The target was a thioredoxin domain-containing protein from Persephonella, or possibly one domain of it. Its binding site combined greasy and aromatic side chains with several charged ones, mostly on loops and a stretch of helix.

The target sequence: MVNVNKVVIELLYKNGCPACIDIIEMVKSILAELGDYSDSIDFVTLDLFKDNERVVELGMYKCPSLAINGTVHYVGTKPTKEELKNLIVCELSKLLDIKAENR

The starting design, a helical minibinder of 84 residues: MSIKEELLELLKEFALLYNGKRGALIIEMMESVVSDEMLEKLADKAINNPDGFAKIVDKMSEEQKEGSEEQFKKWIKKLEKELN

Here is the predicted structure of the unmutated complex.
């Protein structure tokens, strides 16, 4: 079963990538703004070498690349914070509706 | 706009065309480990012998399925010797 208990953010990362660092800080900032709702969010960095099979499975081929719940939204580009937050909140809202229905 | 960046983008475009996303990913891996001289040799090969270039990338892609950065560096050193 797909993990319906968390919003999963996956970032294709490599050393020496300033845009990758910017995205990490952007995600941290968004999670801080979401407060306790961030407990429903996992942020994972994918290592270009060790995690290469997951990277290919997602369809990523450039750093940085960013996926939310398995859907790649950015390949080789950096989102704005507003765009990224809107995507995260959208998925978080779907998750919370599901949890409310299943209680 | 560095020459390394330009050569990497050229090689990614060739690899994406001939080898798909896994091939482009191999080129993405090269950024931190290959010299400008080697990138120029690979670019010349992609232009002048695309089939040979594609075979190199395919072999690297197969070897990197369970790979590490250390193993990738060993492959690059071997490839450098073959290109010289």
């Amino acid at each position: 079963m797909v993990n319906v208990n968390k919003v999963v953010i996956e970032l294709l990362y490599k050393n020496g990538c300033p845009a990758c660092i910017d995205i990490i800080e952007m995600v941290k900032s968004i999670l801080a703004e979401l407060g306790d709702y961030s407990d429903s969010i996992d942020f994972v960095t994918l290592d270009l070498f060790k995690d290469n099979e997951r990277v290919v499975e997602l369809g990523m081929y450039k750093c940085p690349s960013l996926a939310i719940n398995g859907t790649v939204h950015y390949v080789g580009t950096k989102p704005t914070k507003e765009e990224l937050k809107n995507l995260i909140v959208c998925e978080l809202s779907k998750l919370l509706d599901i949890k409310a229905e299943n209680r | 706009m560095s020459i390394k960046e330009e050569l990497l983008e050229l090689l990614k475009e060739f690899a994406l065309l001939y080898n798909g996303k896994r091939g482009a990913l191999i080129i993405e891996m090269m950024e931190s480990v290959v010299s400008d001289e080697m990138l120029e040799k690979l670019a010349d090969k992609a232009i002048n012998n695309p089939d040979g270039f594609a075979k190199i990338v395919d072999k690297m892609s197969e070897e990197q399925k369970e790979g590490s950065e250390e193993q990738f560096k060993k492959w690059i050193k071997k490839l450098e010797k073959e290109l010289n």

At the outset, the binder's second helix lay across the target's L48, V55 and Y61, with the target's K14, E53 and K62 offering charged partners. The binder's fifth helix met the target's F49. Each candidate added mutations to the template, meaning the best design so far. All structures and binding effects here were computed, and would need experiments to confirm them.

The first candidate carried K12R, and the predicted verdict on binding was an improvement. The lysine in the binder's first helix had only grazed the target's K62. Arginine rested against it, and binder L25 gained contact with the target's N52. The extra packing apparently outweighed the cost of bringing positive charges together. This became the template.

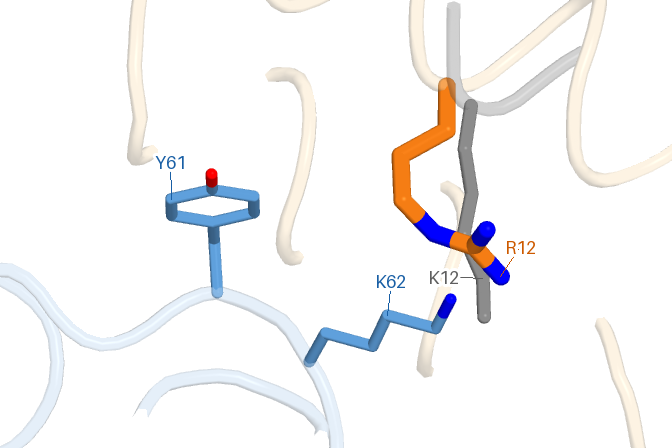
K12R beside the target's Y61 and K62, with the old side chain in gray, the new one in orange and target residues in blue. These views use one predicted model apiece and draw its polar contacts as dashes; a bond that most other predictions lack is treated as absent in the text.

M1P and A24G together presumably made the binder superior to the template. Position 1 had no lasting contact with the target before or after. At position 24, alanine had leaned on the target's Y61, whereas glycine hardly reached it, and binder R12 now met that ring. Losing the methyl group may have let the ring settle differently, though neither mutation was tested alone. Both were carried forward.

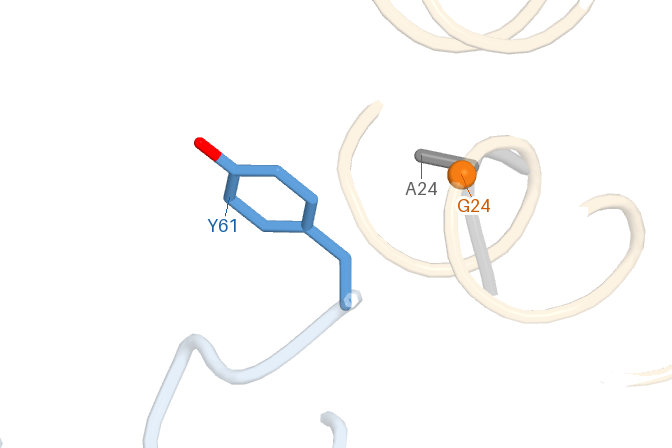
A24G and the target's Y61.

The binder carrying R12M and S68Y was predicted to underperform the template by a wide margin. R12 had lain against the target's Y61 and K62, while S68, in a binder loop, had skimmed the target's F49. The candidate could not be placed reliably on the target, so there were no new contacts to interpret, and either mutation could have been responsible.

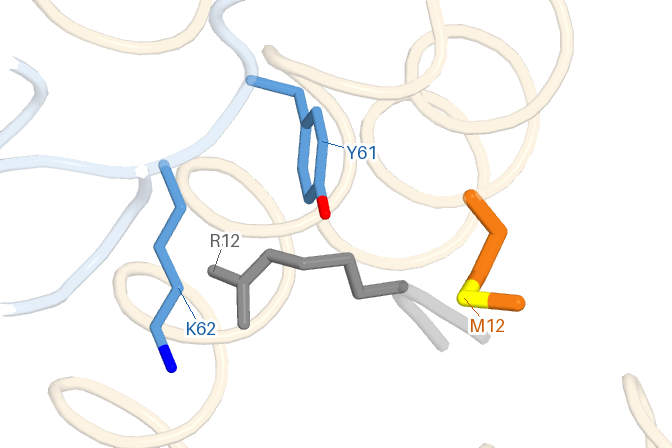
R12M laid onto the earlier design's pose, with the target's Y61 and K62.

Following I3L, the target was expected to be bound about as well as by the template. This swap between similar hydrophobic side chains sat early in the binder's first helix, where neither one engaged the target. The template kept its isoleucine.

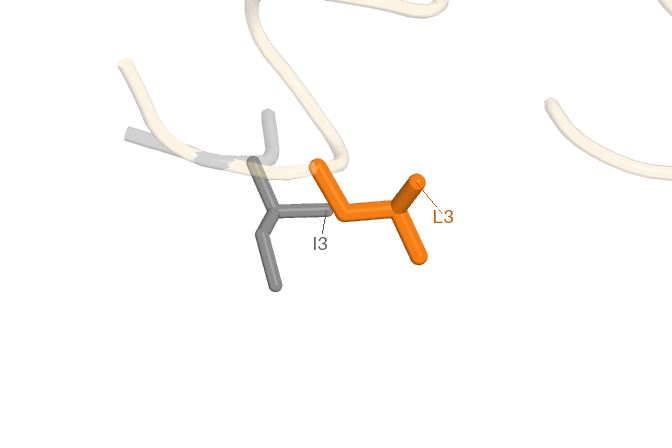
I3L, with no target residue close enough to draw.

Next came G52A, with essentially no computed change from the template. Alanine generally suits a helix better than glycine, but this spot in the binder's fourth helix stayed clear of the target with either residue. The mutation was not kept.

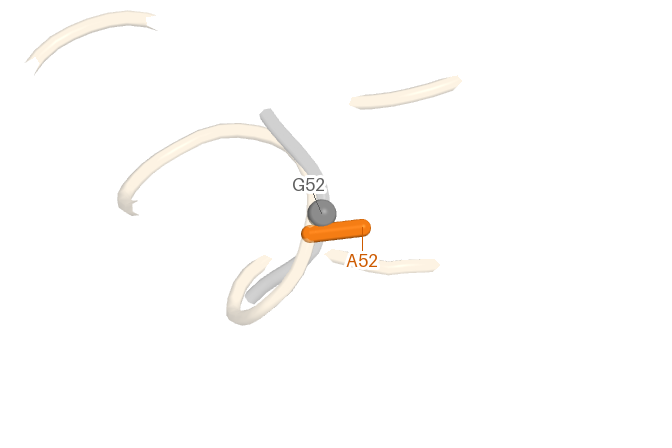
G52A, with no target residue within drawing range.

In terms of predicted binding, E69D was a large step backward. Like glutamate, the shorter aspartate in the binder's fifth helix touched the target's F49. Elsewhere, however, binder L25 came off the target's Y61, and the backbone of binder Q64 lost its hydrogen bond to the target's N52. Reaching F49 with a shorter side chain may have shifted the whole binder.

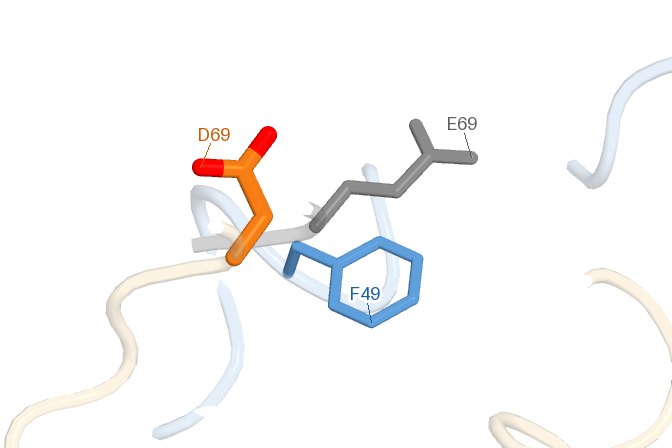
E69D next to the target's F49.

For R22L, the modelled verdict was much worse binding. From the binder's second helix, arginine had hydrogen-bonded to the target's N52, formed a salt bridge with E53 and covered V56. Leucine, shorter and with no polar tip, merely brushed V56. Binder L25 and Q64 also lost hold of the target's N52, and binder R12 left Y61, suggesting that the arginine had steadied contacts beyond its own.

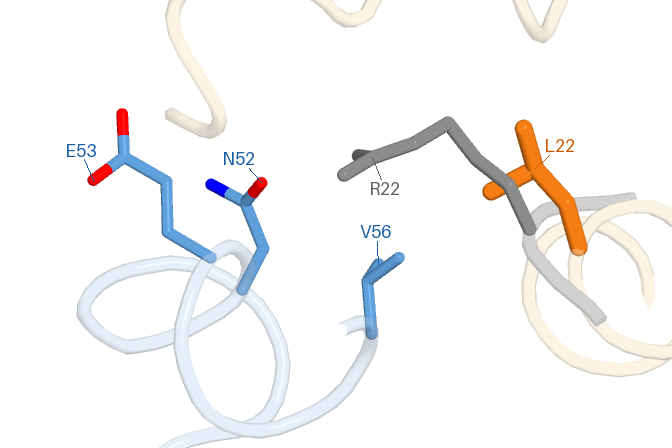
R22L with the target's N52, E53 and V56.

E28A presumably made the binder far inferior to the template. This glutamate in the second helix had formed a salt bridge with the target's K14, hydrogen-bonded to the backbone of C63, and nestled against L48, K62 and C63. Alanine kept only the L48 contact. Binder L25 moved from the target's Y61 toward V56, and binder K21 reached V56 and the backbone of E57, but these gains apparently could not replace the lost polar anchor.

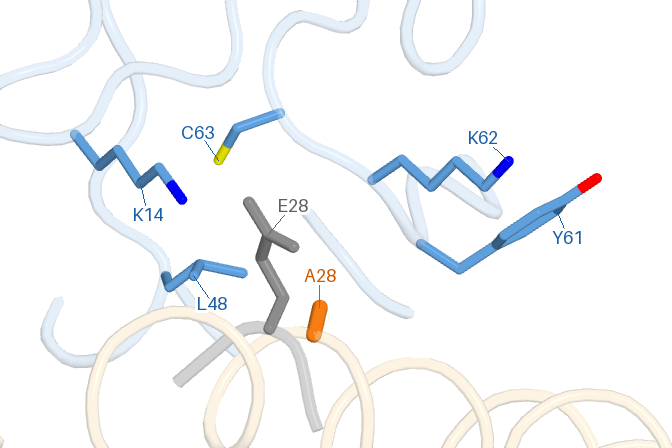
E28A amid the target's K14, L48, Y61, K62 and C63.

A candidate with G67K and F72Y was computed to fall far short of the template. The binder's loop glycine had made only glancing contacts. Lysine formed a salt bridge with the target's E53 and a backbone-to-backbone hydrogen bond with K50, while Y72 lay against the target's F49 as phenylalanine had. Meanwhile, binder R22 lost E53, L25 lost Y61 and Q64 lost its bond to N52. The lysine may have taken over an existing partner, though the tyrosine's share of the damage remained unknown.

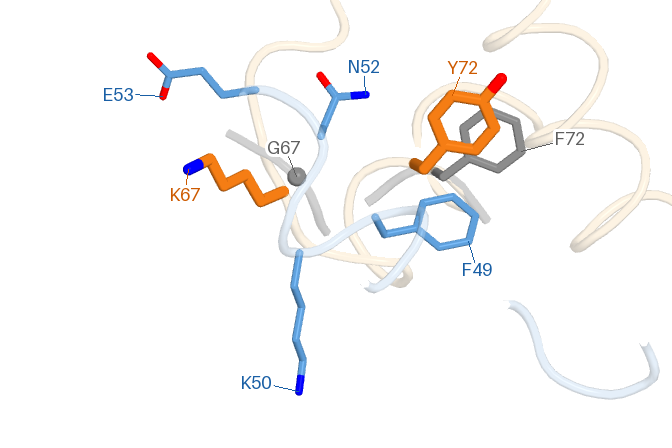
G67K and F72Y with the target's F49, K50, N52 and E53.

After E9D, binding was expected to be about as good as the template's. Glutamate in the binder's first helix had formed a salt bridge with the target's K62, which aspartate scarcely reached. That bridge seemed to contribute little, as is common for charge pairs exposed to water. The template retained E9.

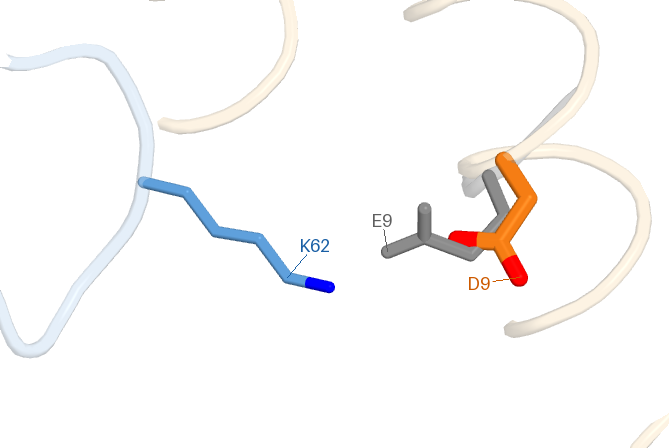
E9D and the target's K62.

Then came K21W with L25Y, a steep predicted regression from the template. Tryptophan kept the lysine's contacts with the target's G59 and Y61 and added V56. Tyrosine traded the leucine's Y61 contact for V56 and hydrogen-bonded to the target's backbone at D47, L48 and F49. Binder Q64 also reached F49, but binder R22 lost its bonds to the target's N52 and E53. Together, the bulky rings may have reseated the second helix at the arginine's expense.

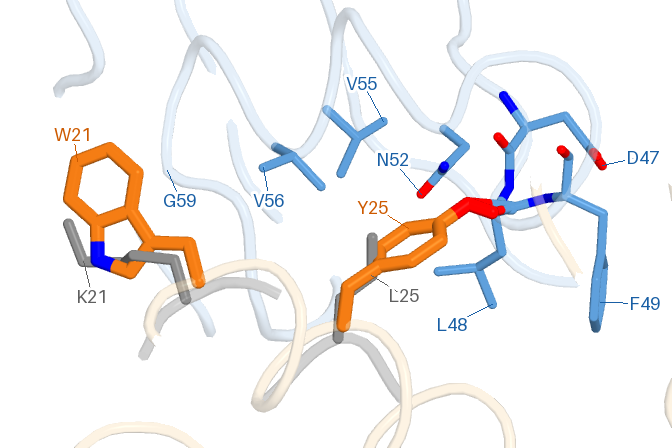
L25Y and K21W among the target's D47, L48, F49, N52, V55, V56 and G59.

For modelled binding, E28I was a step back from the template. Isoleucine pressed against the target's L48, Y61 and K62, but could form neither the K14 salt bridge nor the hydrogen bond to C63. As with alanine, binder L25 left Y61, and both it and K21 reached the target's V56. Binder R12 also bonded to the backbone of Y61. The loss was smaller than with alanine, perhaps because isoleucine filled more of the space.

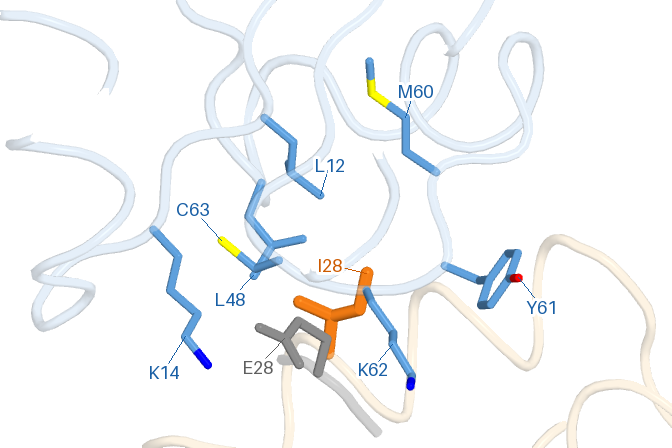
E28I with the target's L12, K14, L48, M60, Y61, K62 and C63.

With L16K and L25Y, the predicted verdict was much worse binding. Both binder leucines had touched the target's Y61, and L25 had also met L48, N52 and V55. No trustworthy bound arrangement emerged for this candidate. Tyrosine at position 25 had now appeared in two poor candidates, but always with another mutation, so its own effect stayed unresolved.

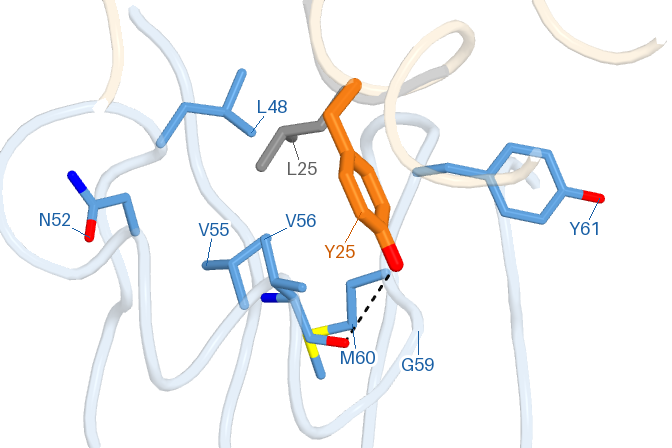
L25Y with the target's L48, N52, V55, V56, G59, M60 and Y61.

M29L and E66Q presumably left the binder well below the template. Leucine in the second helix kept methionine's contacts with the target's L48 and F49, while glutamine in the loop gave up a faint touch on N52. Binder Q64 gained a hydrogen bond to the backbone of the target's L48, but binder R22 lost E53 and L25 lost N52. These shifts did not reveal which mutation mattered more.

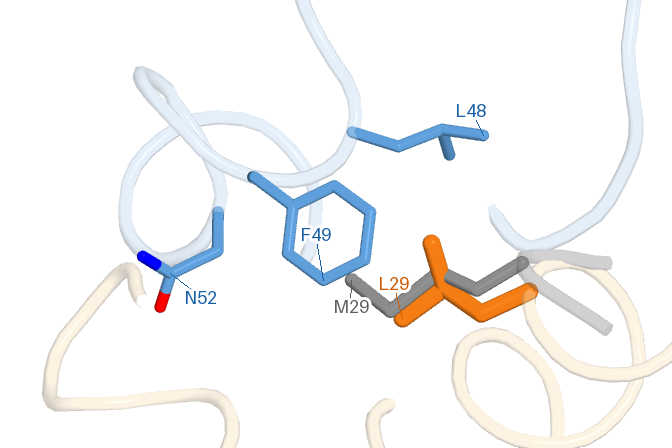
M29L beside the target's L48, F49 and N52.

The binder carrying L16F was predicted to perform far worse than the template. Phenylalanine in the first helix sat against the target's Y61 just as leucine had, and no other contact changed. The larger, stiffer ring may have fitted poorly, but the contacts did not explain the drop.

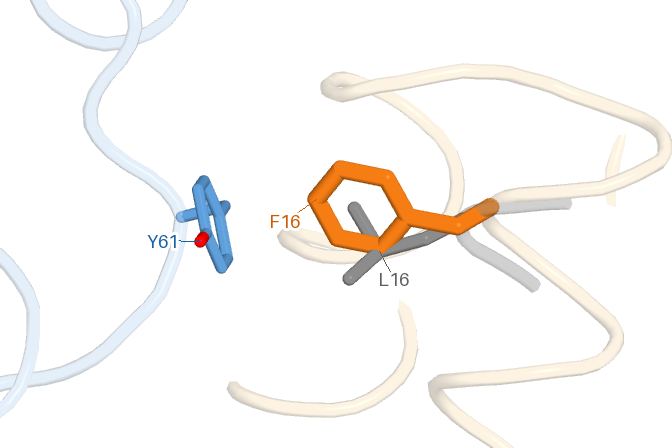
L16F and the target's Y61.

Following W75D, the target was expected to be bound better than by the template. Neither tryptophan nor aspartate at this position in the binder's fifth helix made sustained contact with the target, so the contacts offered no explanation. An indirect effect on the binder's fold or charge was possible. This candidate became the template.

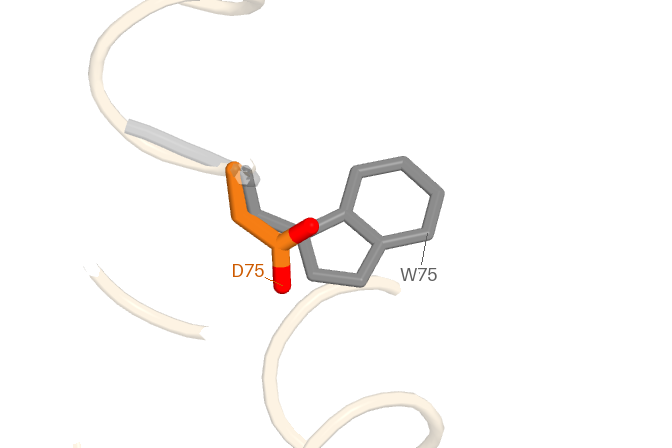
W75D, with no target residue near enough to draw.

Next was G24I, a large computed regression from the template. Isoleucine made firm contact with the target's Y61, where glycine had left room. In exchange, binder R12 lost the target's Y61 and K62, and binder L16 lost Y61. The branched side chain probably crowded out its neighbors, consistent with the earlier gain when position 24 shrank alongside M1P.

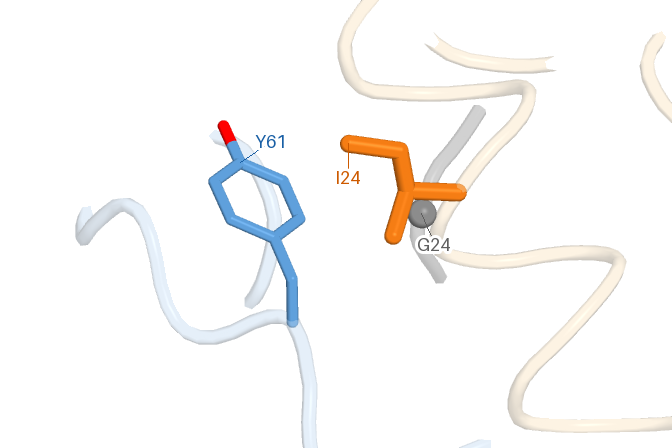
G24I and the target's Y61.

In predicted binding, R12F with E31Q was a long step backward. Phenylalanine retained the arginine's contact with the target's K62 but not with Y61. Glutamine in the second helix reduced a salt bridge with the target's K14 to a hydrogen bond, and binder R22 lost its bond to the target's N52. Removing the like-charge pairing at K62 did not offset these losses, which could not be assigned to either mutation alone.

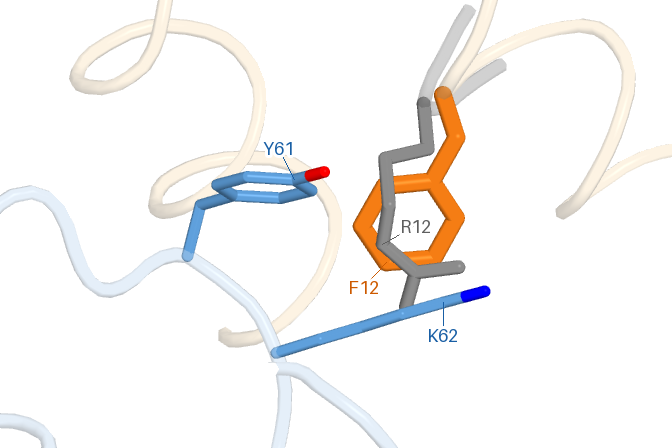
R12F beside the target's Y61 and K62.

For E28D, the modelled verdict was worse binding. Aspartate kept the salt bridge to the target's K14, the hydrogen bond to C63 and the contact with K62, and its backbone also bonded to K14. It no longer nestled against L48 or C63. Taken with alanine and isoleucine, this suggested that the position needed both glutamate's charge and its length.

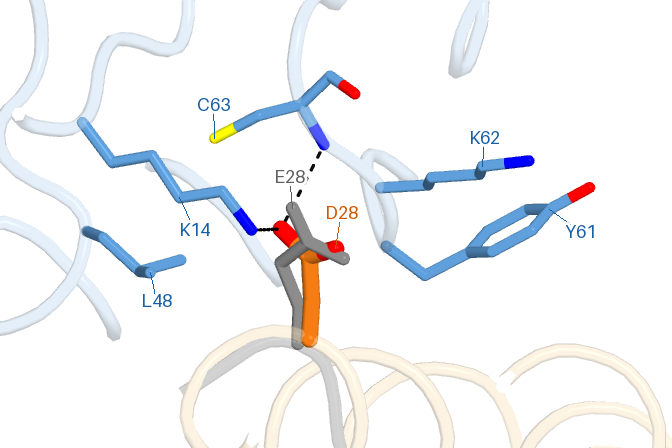
E28D amid the target's K14, L48, Y61, K62 and C63.

The best design overall was the W75D candidate, which also carried M1P, K12R and A24G. It was predicted to bind far better than the starting design, with a confidently modelled interface.

Its sequence: PSIKEELLELLREFALLYNGKRGGLIIEMMESVVSDEMLEKLADKAINNPDGFAKIVDKMSEEQKEGSEEQFKKDIKKLEKELN

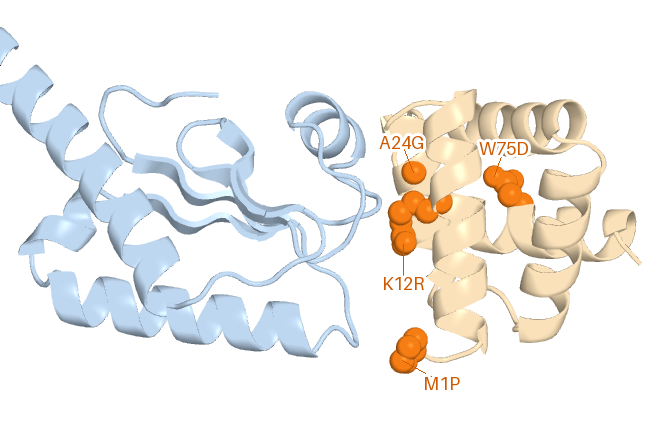
The final complex, with the target in pale blue, the binder in pale orange and side chains that differ from the start as orange spheres.

For this target, the predictions favored a snug hydrophobic center with long polar side chains around it. Binder R12, L16, K21 and L25 gathered around the target's Y61, with glycine leaving room at position 24. Binder L25 and M29 covered the target's L48, while M29, E69 and F72 met F49. Hydrophobic leucine at 25, methionine at 29 and phenylalanine at 72 were retained, although they were only ever changed in paired mutations.

Among the polar positions, the predictions favored glutamate at binder position 28, reaching the target's K14 and the backbone of C63, with binder E31 also pairing with K14. They favored arginine at 22, which bonded to the target's N52 and covered V56, though its bridge to E53 was absent from the final model. Binder positions 3, 9 and 52 tolerated conservative swaps, and aspartate was preferred to tryptophan at 75 for unclear reasons.

The changes to avoid, by these predictions, were added bulk at binder positions 16 and 24, shorter acids at 28 and 69, and nonpolar replacements at 22 and 28. New contacts generally did not pay when they displaced existing ones with the target's Y61 or N52.